Q: The target is an Hpt domain-containing protein from bacteria: MDELHWNREFALDQSGNDEEMLKELLELFHSSSGSDLERIKAAVAASDPEGLMQAAHSMKGAAASLGIEGVRSLAEELEKTGRQGGIAATADVARLDALLALAVSLDLR

The starting binder is a nanobody, numbered sequentially along its chain: QVKLEESGGGLVQAGGSLRLSCAASGSTFLINSMGWFRQAPGKEREFVADIEVYPGDTYYADSVKGRFTIYRDNYKNTVYLQMNSLKPEDTAVYYCNAELLFGLGQYWGQGTQVTVSS

Folding the sequences together gives this model.
Amino acid sequence: MDELHWNREFALDQSGNDEEMLKELLELFHSSSGSDLERIKAAVAASDPEGLMQAAHSMKGAAASLGIEGVRSLAEELEKTGRQGGIAATADVARLDALLALAVSLDLR
Amino acid sequence: QVKLEESGGGLVQAGGSLRLSCAASGSTFLINSMGWFRQAPGKEREFVADIEVYPGDTYYADSVKGRFTIYRDNYKNTVYLQMNSLKPEDTAVYYCNAELLFGLGQYWGQGTQVTVSS
Repeated sequence: MDELHWNREFALDQSGNDEEMLKELLELFHSSSGSDLERIKAAVAASDPEGLMQAAHSMKGAAASLGIEGVRSLAEELEKTGRQGGIAATADVARLDALLALAVSLDLR
Repeated sequence: QVKLEESGGGLVQAGGSLRLSCAASGSTFLINSMGWFRQAPGKEREFVADIEVYPGDTYYADSVKGRFTIYRDNYKNTVYLQMNSLKPEDTAVYYCNAELLFGLGQYWGQGTQVTVSS
């Protein structure tokens, strides 16, 4: 819970102060971040730094738009790693997986 | 829905400068990045430049690095392409592009003609 550092006020403002819209955006986040996580895992398995960079970039943008700072920050680290030609450590991917699981419990389901 | 409107194209002599603008309207809060592509007659469309809405990082094709600059007005959802030291090979239709968050796809402008005479 604390690892997410979710800025709900920011997310609600981004949603035009519309609770129903915020719920819909969070649902989009869960779906797209799940897909991006699978892309990250595949890029790591294939030793594909460009794939890692692209998937992490997509996740970073989604998390940033909704103030989910814990995910945004880790996705940014993975994006930079891929841009530099590296591959994410297994521990970092596991941390990201755990953060996304915590994000499922964000209110507006 | 996002709508993109380009402007600023025209005829210019080699070595000259031109600035393109692309204004976004509609569901602009969904935009992840905005950028420019170009297409010369009989050639494939090619990437020119891109700017991320957050944190504002920019990317350029090698053929334009050092000559073109992309930047964004944070309050107007407008992106600009400053094109300096123009060459005849920069002649093309320039298209604005917006890529959306959450894998929701892309939107394109109608294009603006840039012609560089020798």

A: All structures and binding effects here are computed predictions, not experimental measurements.

Q: In the binder's CDR3, L101 packs against target G61, while L104 has no steady contact. What would you anticipate from L101Y with L104S?

A: A large predicted decline from the start, with no reliable binding pose. Tyrosine may be too bulky against the helix at G61, but the paired mutations cannot be judged separately.

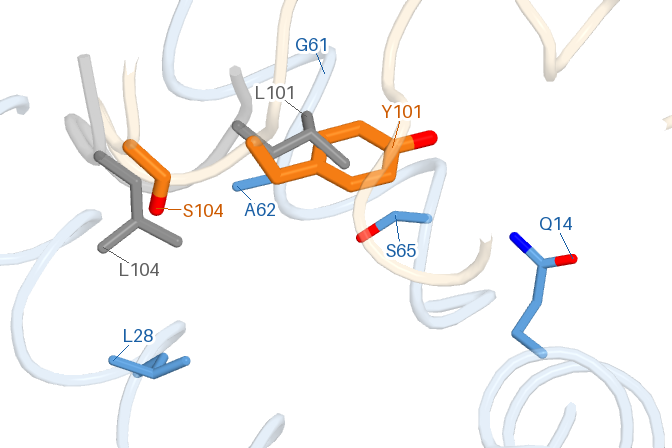
L101Y and L104S near target G61, A62 and L28, with old side chains gray, new ones orange and target residues blue. Dashes in these pictures mark polar contacts in a single prediction; the text counts only contacts that most of the models share.

Q: Binder L30, in CDR1, grazes target L25. Would L30Q, together with L101I at the G61 contact, count as affinity maturation?

A: No, predicted affinity erodes sharply, and the model cannot place the binder with confidence. Isoleucine branches closer to the backbone than leucine and may fit poorly, though the polar glutamine could also contribute.

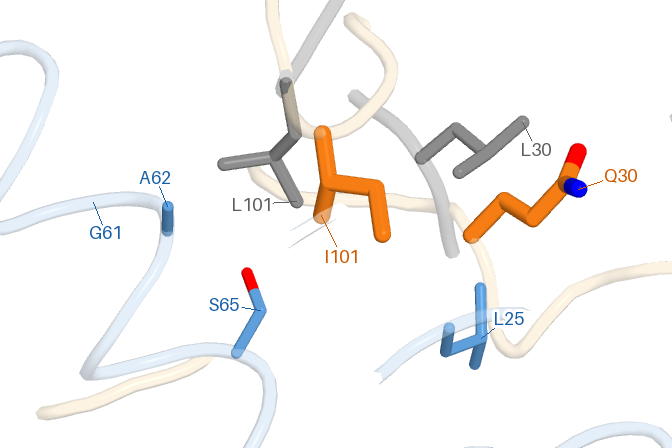
L101I and L30Q beside target L25, G61, A62 and S65.

Q: How does L104P alone change binding, given that this leucine makes no lasting contact with the target?

A: It erodes predicted binding severely, leaving no dependable pose. Contacts don't explain this. Proline restricts the backbone and might distort CDR3.

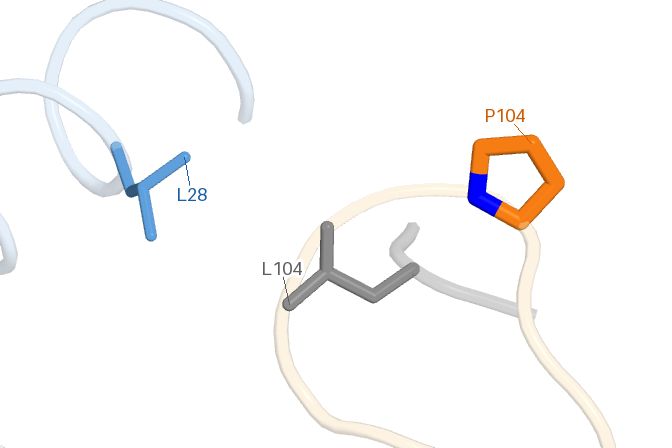
L104P near target L28, with the variant laid onto the earlier design's pose.

Q: Binder F102, in CDR3, nestles among target L28, F29, S32, A62 and L66. With F102S and L104P as the only differences, would binding stay the same?

A: No, it is predicted to fall steeply, and the pose is uncertain. Serine would leave that largely hydrophobic pocket unfilled, but L104P does severe damage alone, so serine's share is unknown.

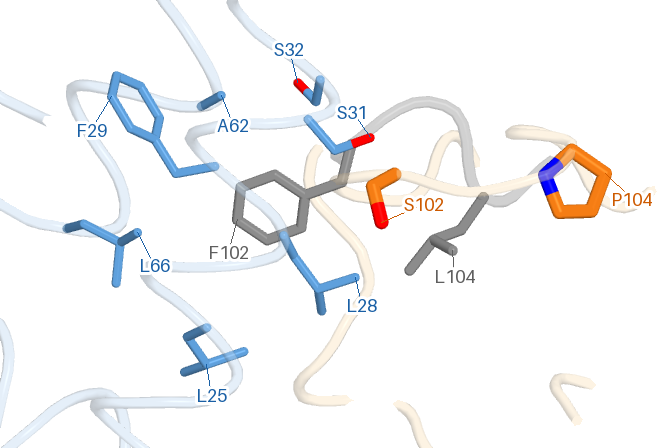
F102S and L104P with target L28, F29, S32, A62 and L66.

Q: Would swapping the current lead for F102W, a larger aromatic at that same pocket, improve our hit?

A: No, it is a major predicted setback, with no convincing docked arrangement. The pocket probably cannot accommodate tryptophan's fused rings.

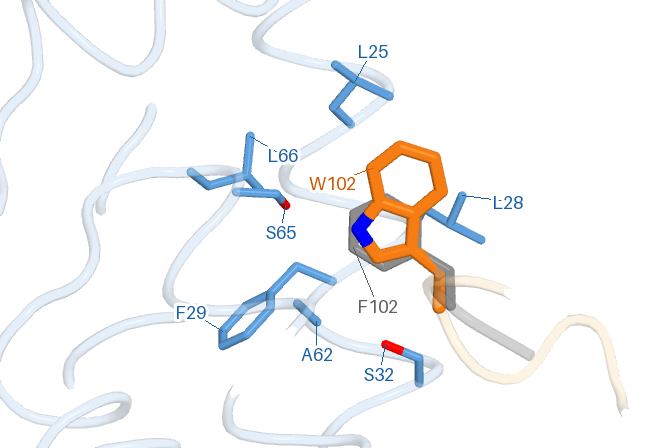
F102W among target L28, F29, S32, A62 and L66.

Q: What would you expect from L104T, at the binder position without a steady contact?

A: A predicted decline, milder than with proline, though the pose is again unresolved. Leucine may support the loop's shape in a way neither replacement does, but the contacts offer no evidence for that.

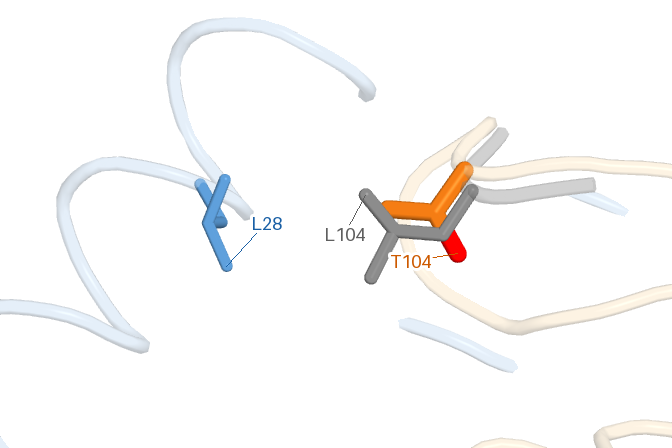
L104T near target L28.

Q: Would L101W, replacing the leucine that rests on target G61, mature affinity?

A: No, predicted affinity drops heavily and no trustworthy pose emerges. Glycine has no side chain, so it leaves a shallow hollow on the helix that plausibly suits leucine better than a broad, rigid ring system.

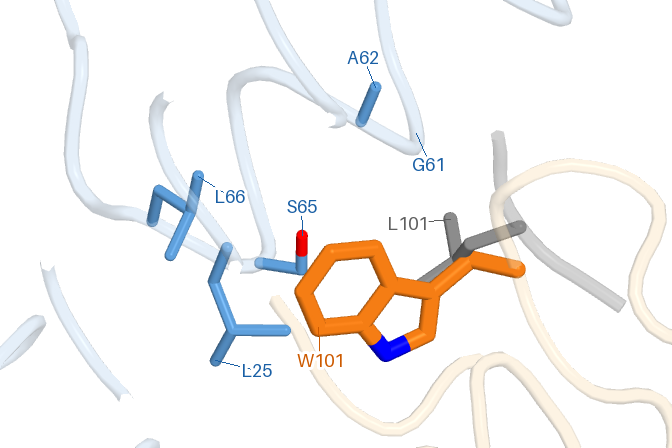
L101W beside target G61, A62 and S65.

Q: What does F102L do at the pocket lined by target L28, F29 and L66?

A: It greatly weakens modelled binding, and the binder's placement becomes uncertain. Since tryptophan also fares badly, hydrophobicity alone seems insufficient. The pocket appears to favor phenylalanine's size and flat shape.

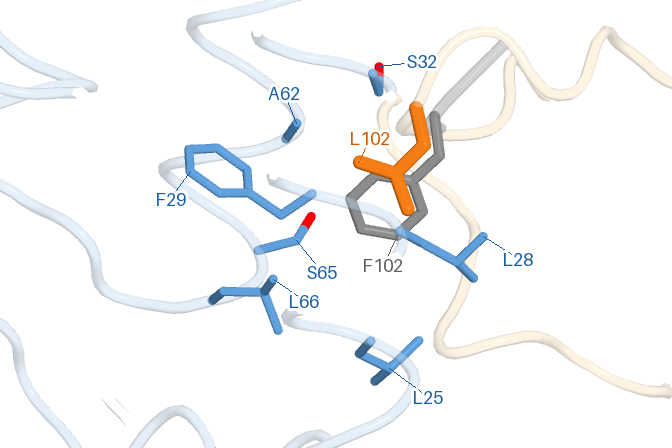
F102L among target L28, F29, A62 and L66.

Q: Binder N32, in CDR1, only brushes target H57 and G61. If N32Y were the sole difference, would binding hold steady?

A: No, it is expected to decrease, and the model settles on no clear pose. There may be too little room for a ring so near the target helix.

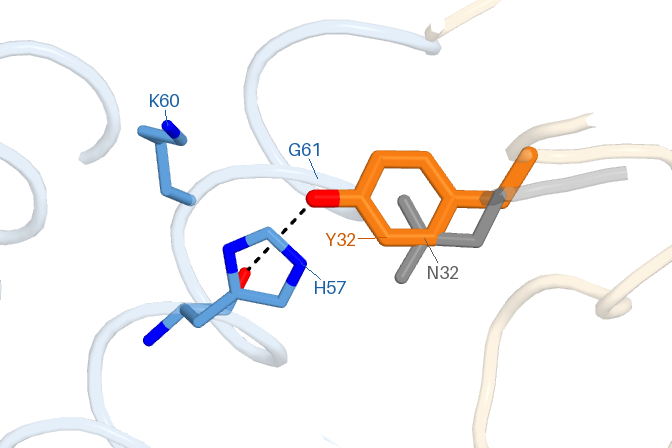
N32Y beside target H57, K60 and G61.

Q: In CDR2, binder Y59 packs against target R83 and hydrogen-bonds to it. Would Y59A, with N32D at the light H57 and G61 contact, improve our hit?

A: No, the prediction is a setback, without a well-defined pose. Alanine cannot reproduce either interaction with the arginine, though the new charge at binder position 32 may matter too.

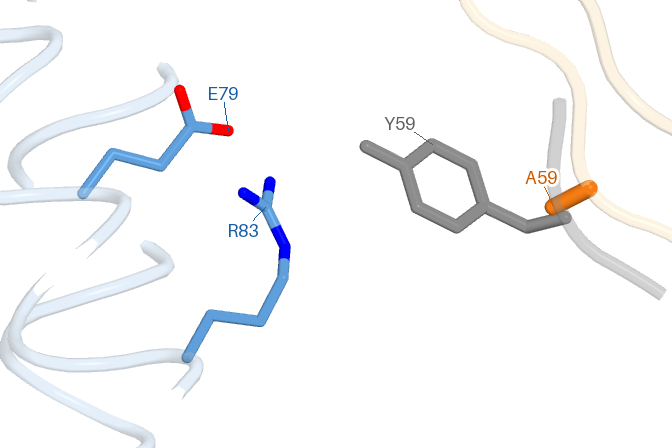
Y59A near target E79 and R83.

Q: Binder P55, in CDR2, hardly reaches target K60. What outcome would you anticipate for P55L?

A: A predicted improvement, and this design becomes the current lead. L55 packs against target K60, A64 and R72. Lysine and arginine have hydrocarbon stems beneath their charged tips, and leucine probably benefits from reaching them. Removing proline may also free the loop. Elsewhere, binder Y54 gains packing on target S65, while binder D57 comes near the like-charged target E76.

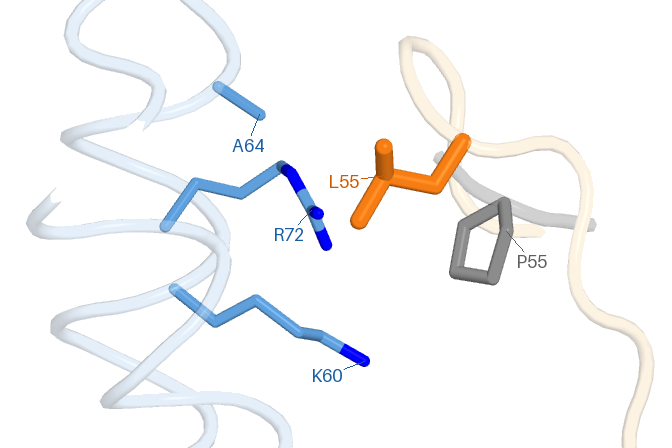
P55L with target K60, A64 and R72.

Q: Binder S33, in CDR1, has no consistent contact with the target. Would S33D be an affinity-maturing mutation?

A: Yes, predicted affinity rises substantially, so S33D joins P55L in the current lead. D33 hydrogen-bonds to target H57 and packs against it. A carboxylate is a good acceptor for a histidine's ring NH, and aspartate likely spans a gap that serine cannot.

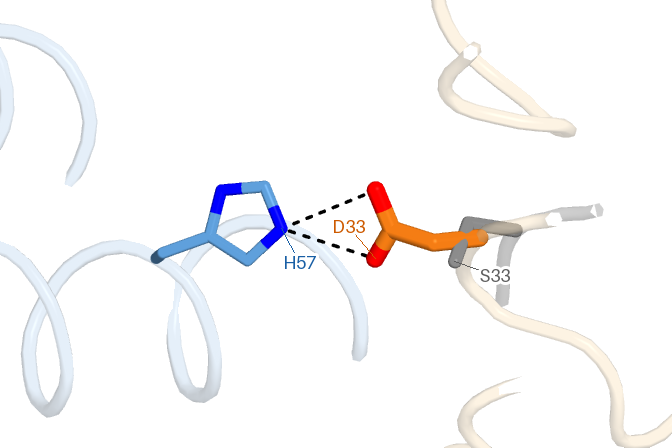
S33D beside target H57.

Q: In the current lead's CDR2, Y54 hydrogen-bonds to target Q14 and packs on S65, while D57 sits near target E76. How does Y54F with D57N change binding?

A: It boosts predicted binding, and both mutations enter the current lead. F54 keeps the S65 packing but loses the hydrogen bond. N57 lightly touches target K60, and binder F102 picks up packing on target S32. Neutralizing the aspartate may relieve repulsion from E76, but neither mutation is isolated, so neither can take the credit.

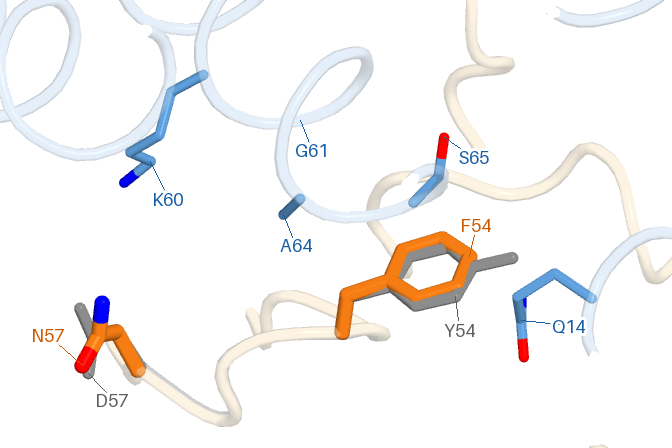
Y54F and D57N near target Q14, K60, A64 and S65.

Q: Binder L101 now lies against target G61 and S65. If L101T were the only difference, would binding remain the same?

A: No, the model predicts a large decrease. T101 hydrogen-bonds to the backbone of target A62, but leucine's packing disappears, as does the contact between binder F102 and target S32. The polar bond apparently cannot repay the loss of a close hydrophobic fit.

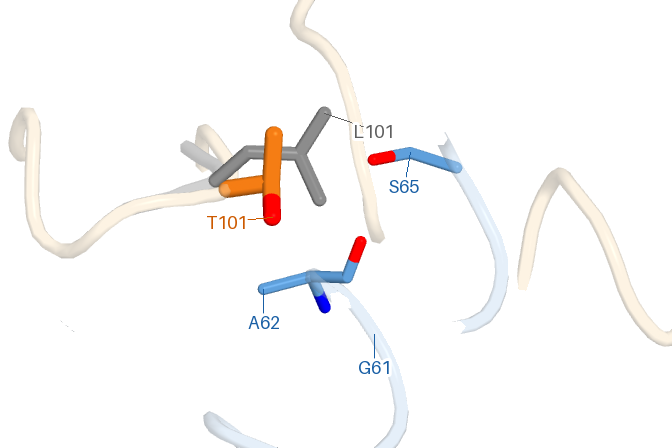
L101T with target G61, A62 and S65.

Q: Would we improve our hit with N57T, where the asparagine skims target K60, plus L101N at the G61 and S65 contact?

A: No, it is a severe predicted setback. T57 has no steady contact. N101 packs on target A62 and hydrogen-bonds to its backbone, and binder F54 gains contacts with target F10 and Q14. Losing leucine's packing is the likely problem, as with L101T, although N57T may contribute.

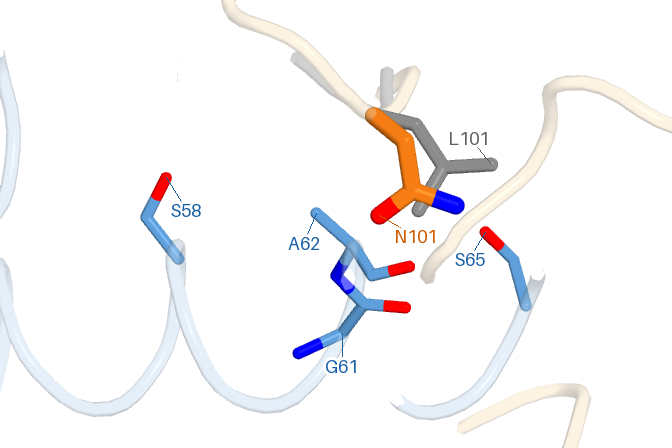
L101N near target S58, G61, A62 and S65.

Q: Binder L55 rests on target K60, A64 and R72, and L101 on G61 and S65. What would you anticipate from L55W with L101Y?

A: A steep predicted decline, with no credible pose. Every design with an aromatic at binder position 101 fares badly, so crowding there is plausible. This pair says little about tryptophan at position 55.

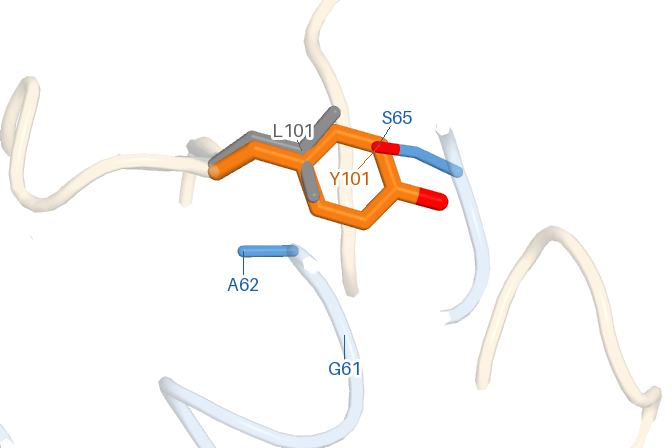
L101Y beside target G61, A62 and S65.

Q: Binder N32 grazes target H57 and G61, and D33 bonds to and packs on H57. Would N32D with D33E mature affinity?

A: No, predicted affinity erodes. E33 keeps both interactions with H57, while D32 only grazes G61. Binder F29 gains packing on target M21 and binder F54 on target A64, but binder Y59 loses its packing on target R83. The longer glutamate might shift the binder, or neighboring acids might repel each other. The contacts don't settle it.

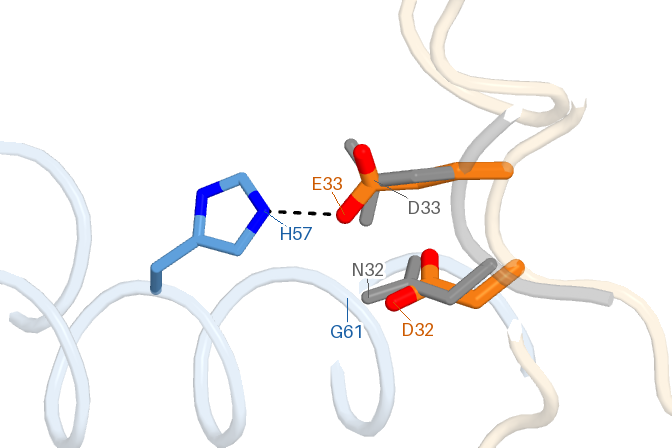
D33E and N32D with target H57 and G61.

Q: How does L55D change binding, replacing the leucine that packs on target K60, A64 and R72?

A: It leaves predicted binding about as is, and the current lead stays. D55 forms salt bridges with K60 and R72, and binder F54 gains packing on target A64. Attraction to the charged tips seems to compensate for lost packing on the stems, giving two ways to engage this patch.

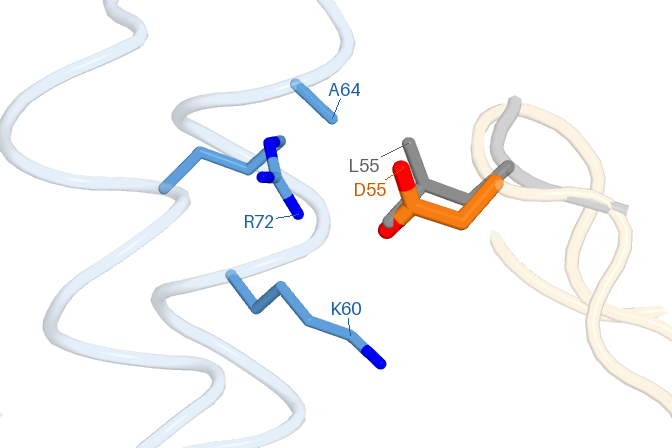
L55D with target K60, A64 and R72.

Q: Which design is best overall?

A: The one carrying S33D, Y54F, P55L and D57N. It is predicted to bind far better than the start, with a confidently modelled interface.

Its sequence is: QVKLEESGGGLVQAGGSLRLSCAASGSTFLINDMGWFRQAPGKEREFVADIEVFLGNTYYADSVKGRFTIYRDNYKNTVYLQMNSLKPEDTAVYYCNAELLFGLGQYWGQGTQVTVSS

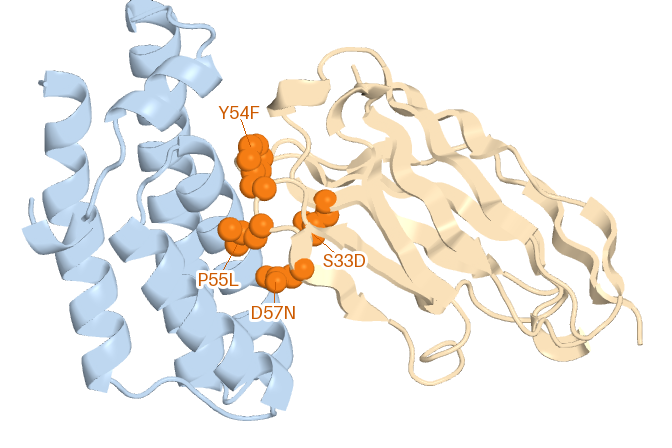
The whole final complex, with the target pale blue, the binder pale orange and the side chains that differ from the start as orange spheres.

Q: What does this target want from a binder?

A: The predictions favor a closely fitted hydrophobic CDR3. That means phenylalanine at binder position 102, in the pocket of target L28, F29, S32, A62 and L66, and leucine at 101, against target G61 and S65. In CDR1, they favor aspartate at 33 to hydrogen-bond with target H57.

In CDR2, position 55 should reach target K60 and R72, through either leucine's packing or aspartate's salt bridges. Phenylalanine at 54, against target S65, and neutral asparagine at 57 are favored as a pair. Binder E52 forms a salt bridge with target K60, though it is never varied, and binder Y59 packs on target R83.

The predictions argue against bulky or polar replacements at binder position 101, a larger or smaller side chain at 102, tyrosine at 32, and the pairing of D32 with E33. They also favor keeping binder L104, even though it makes no steady contact with the target.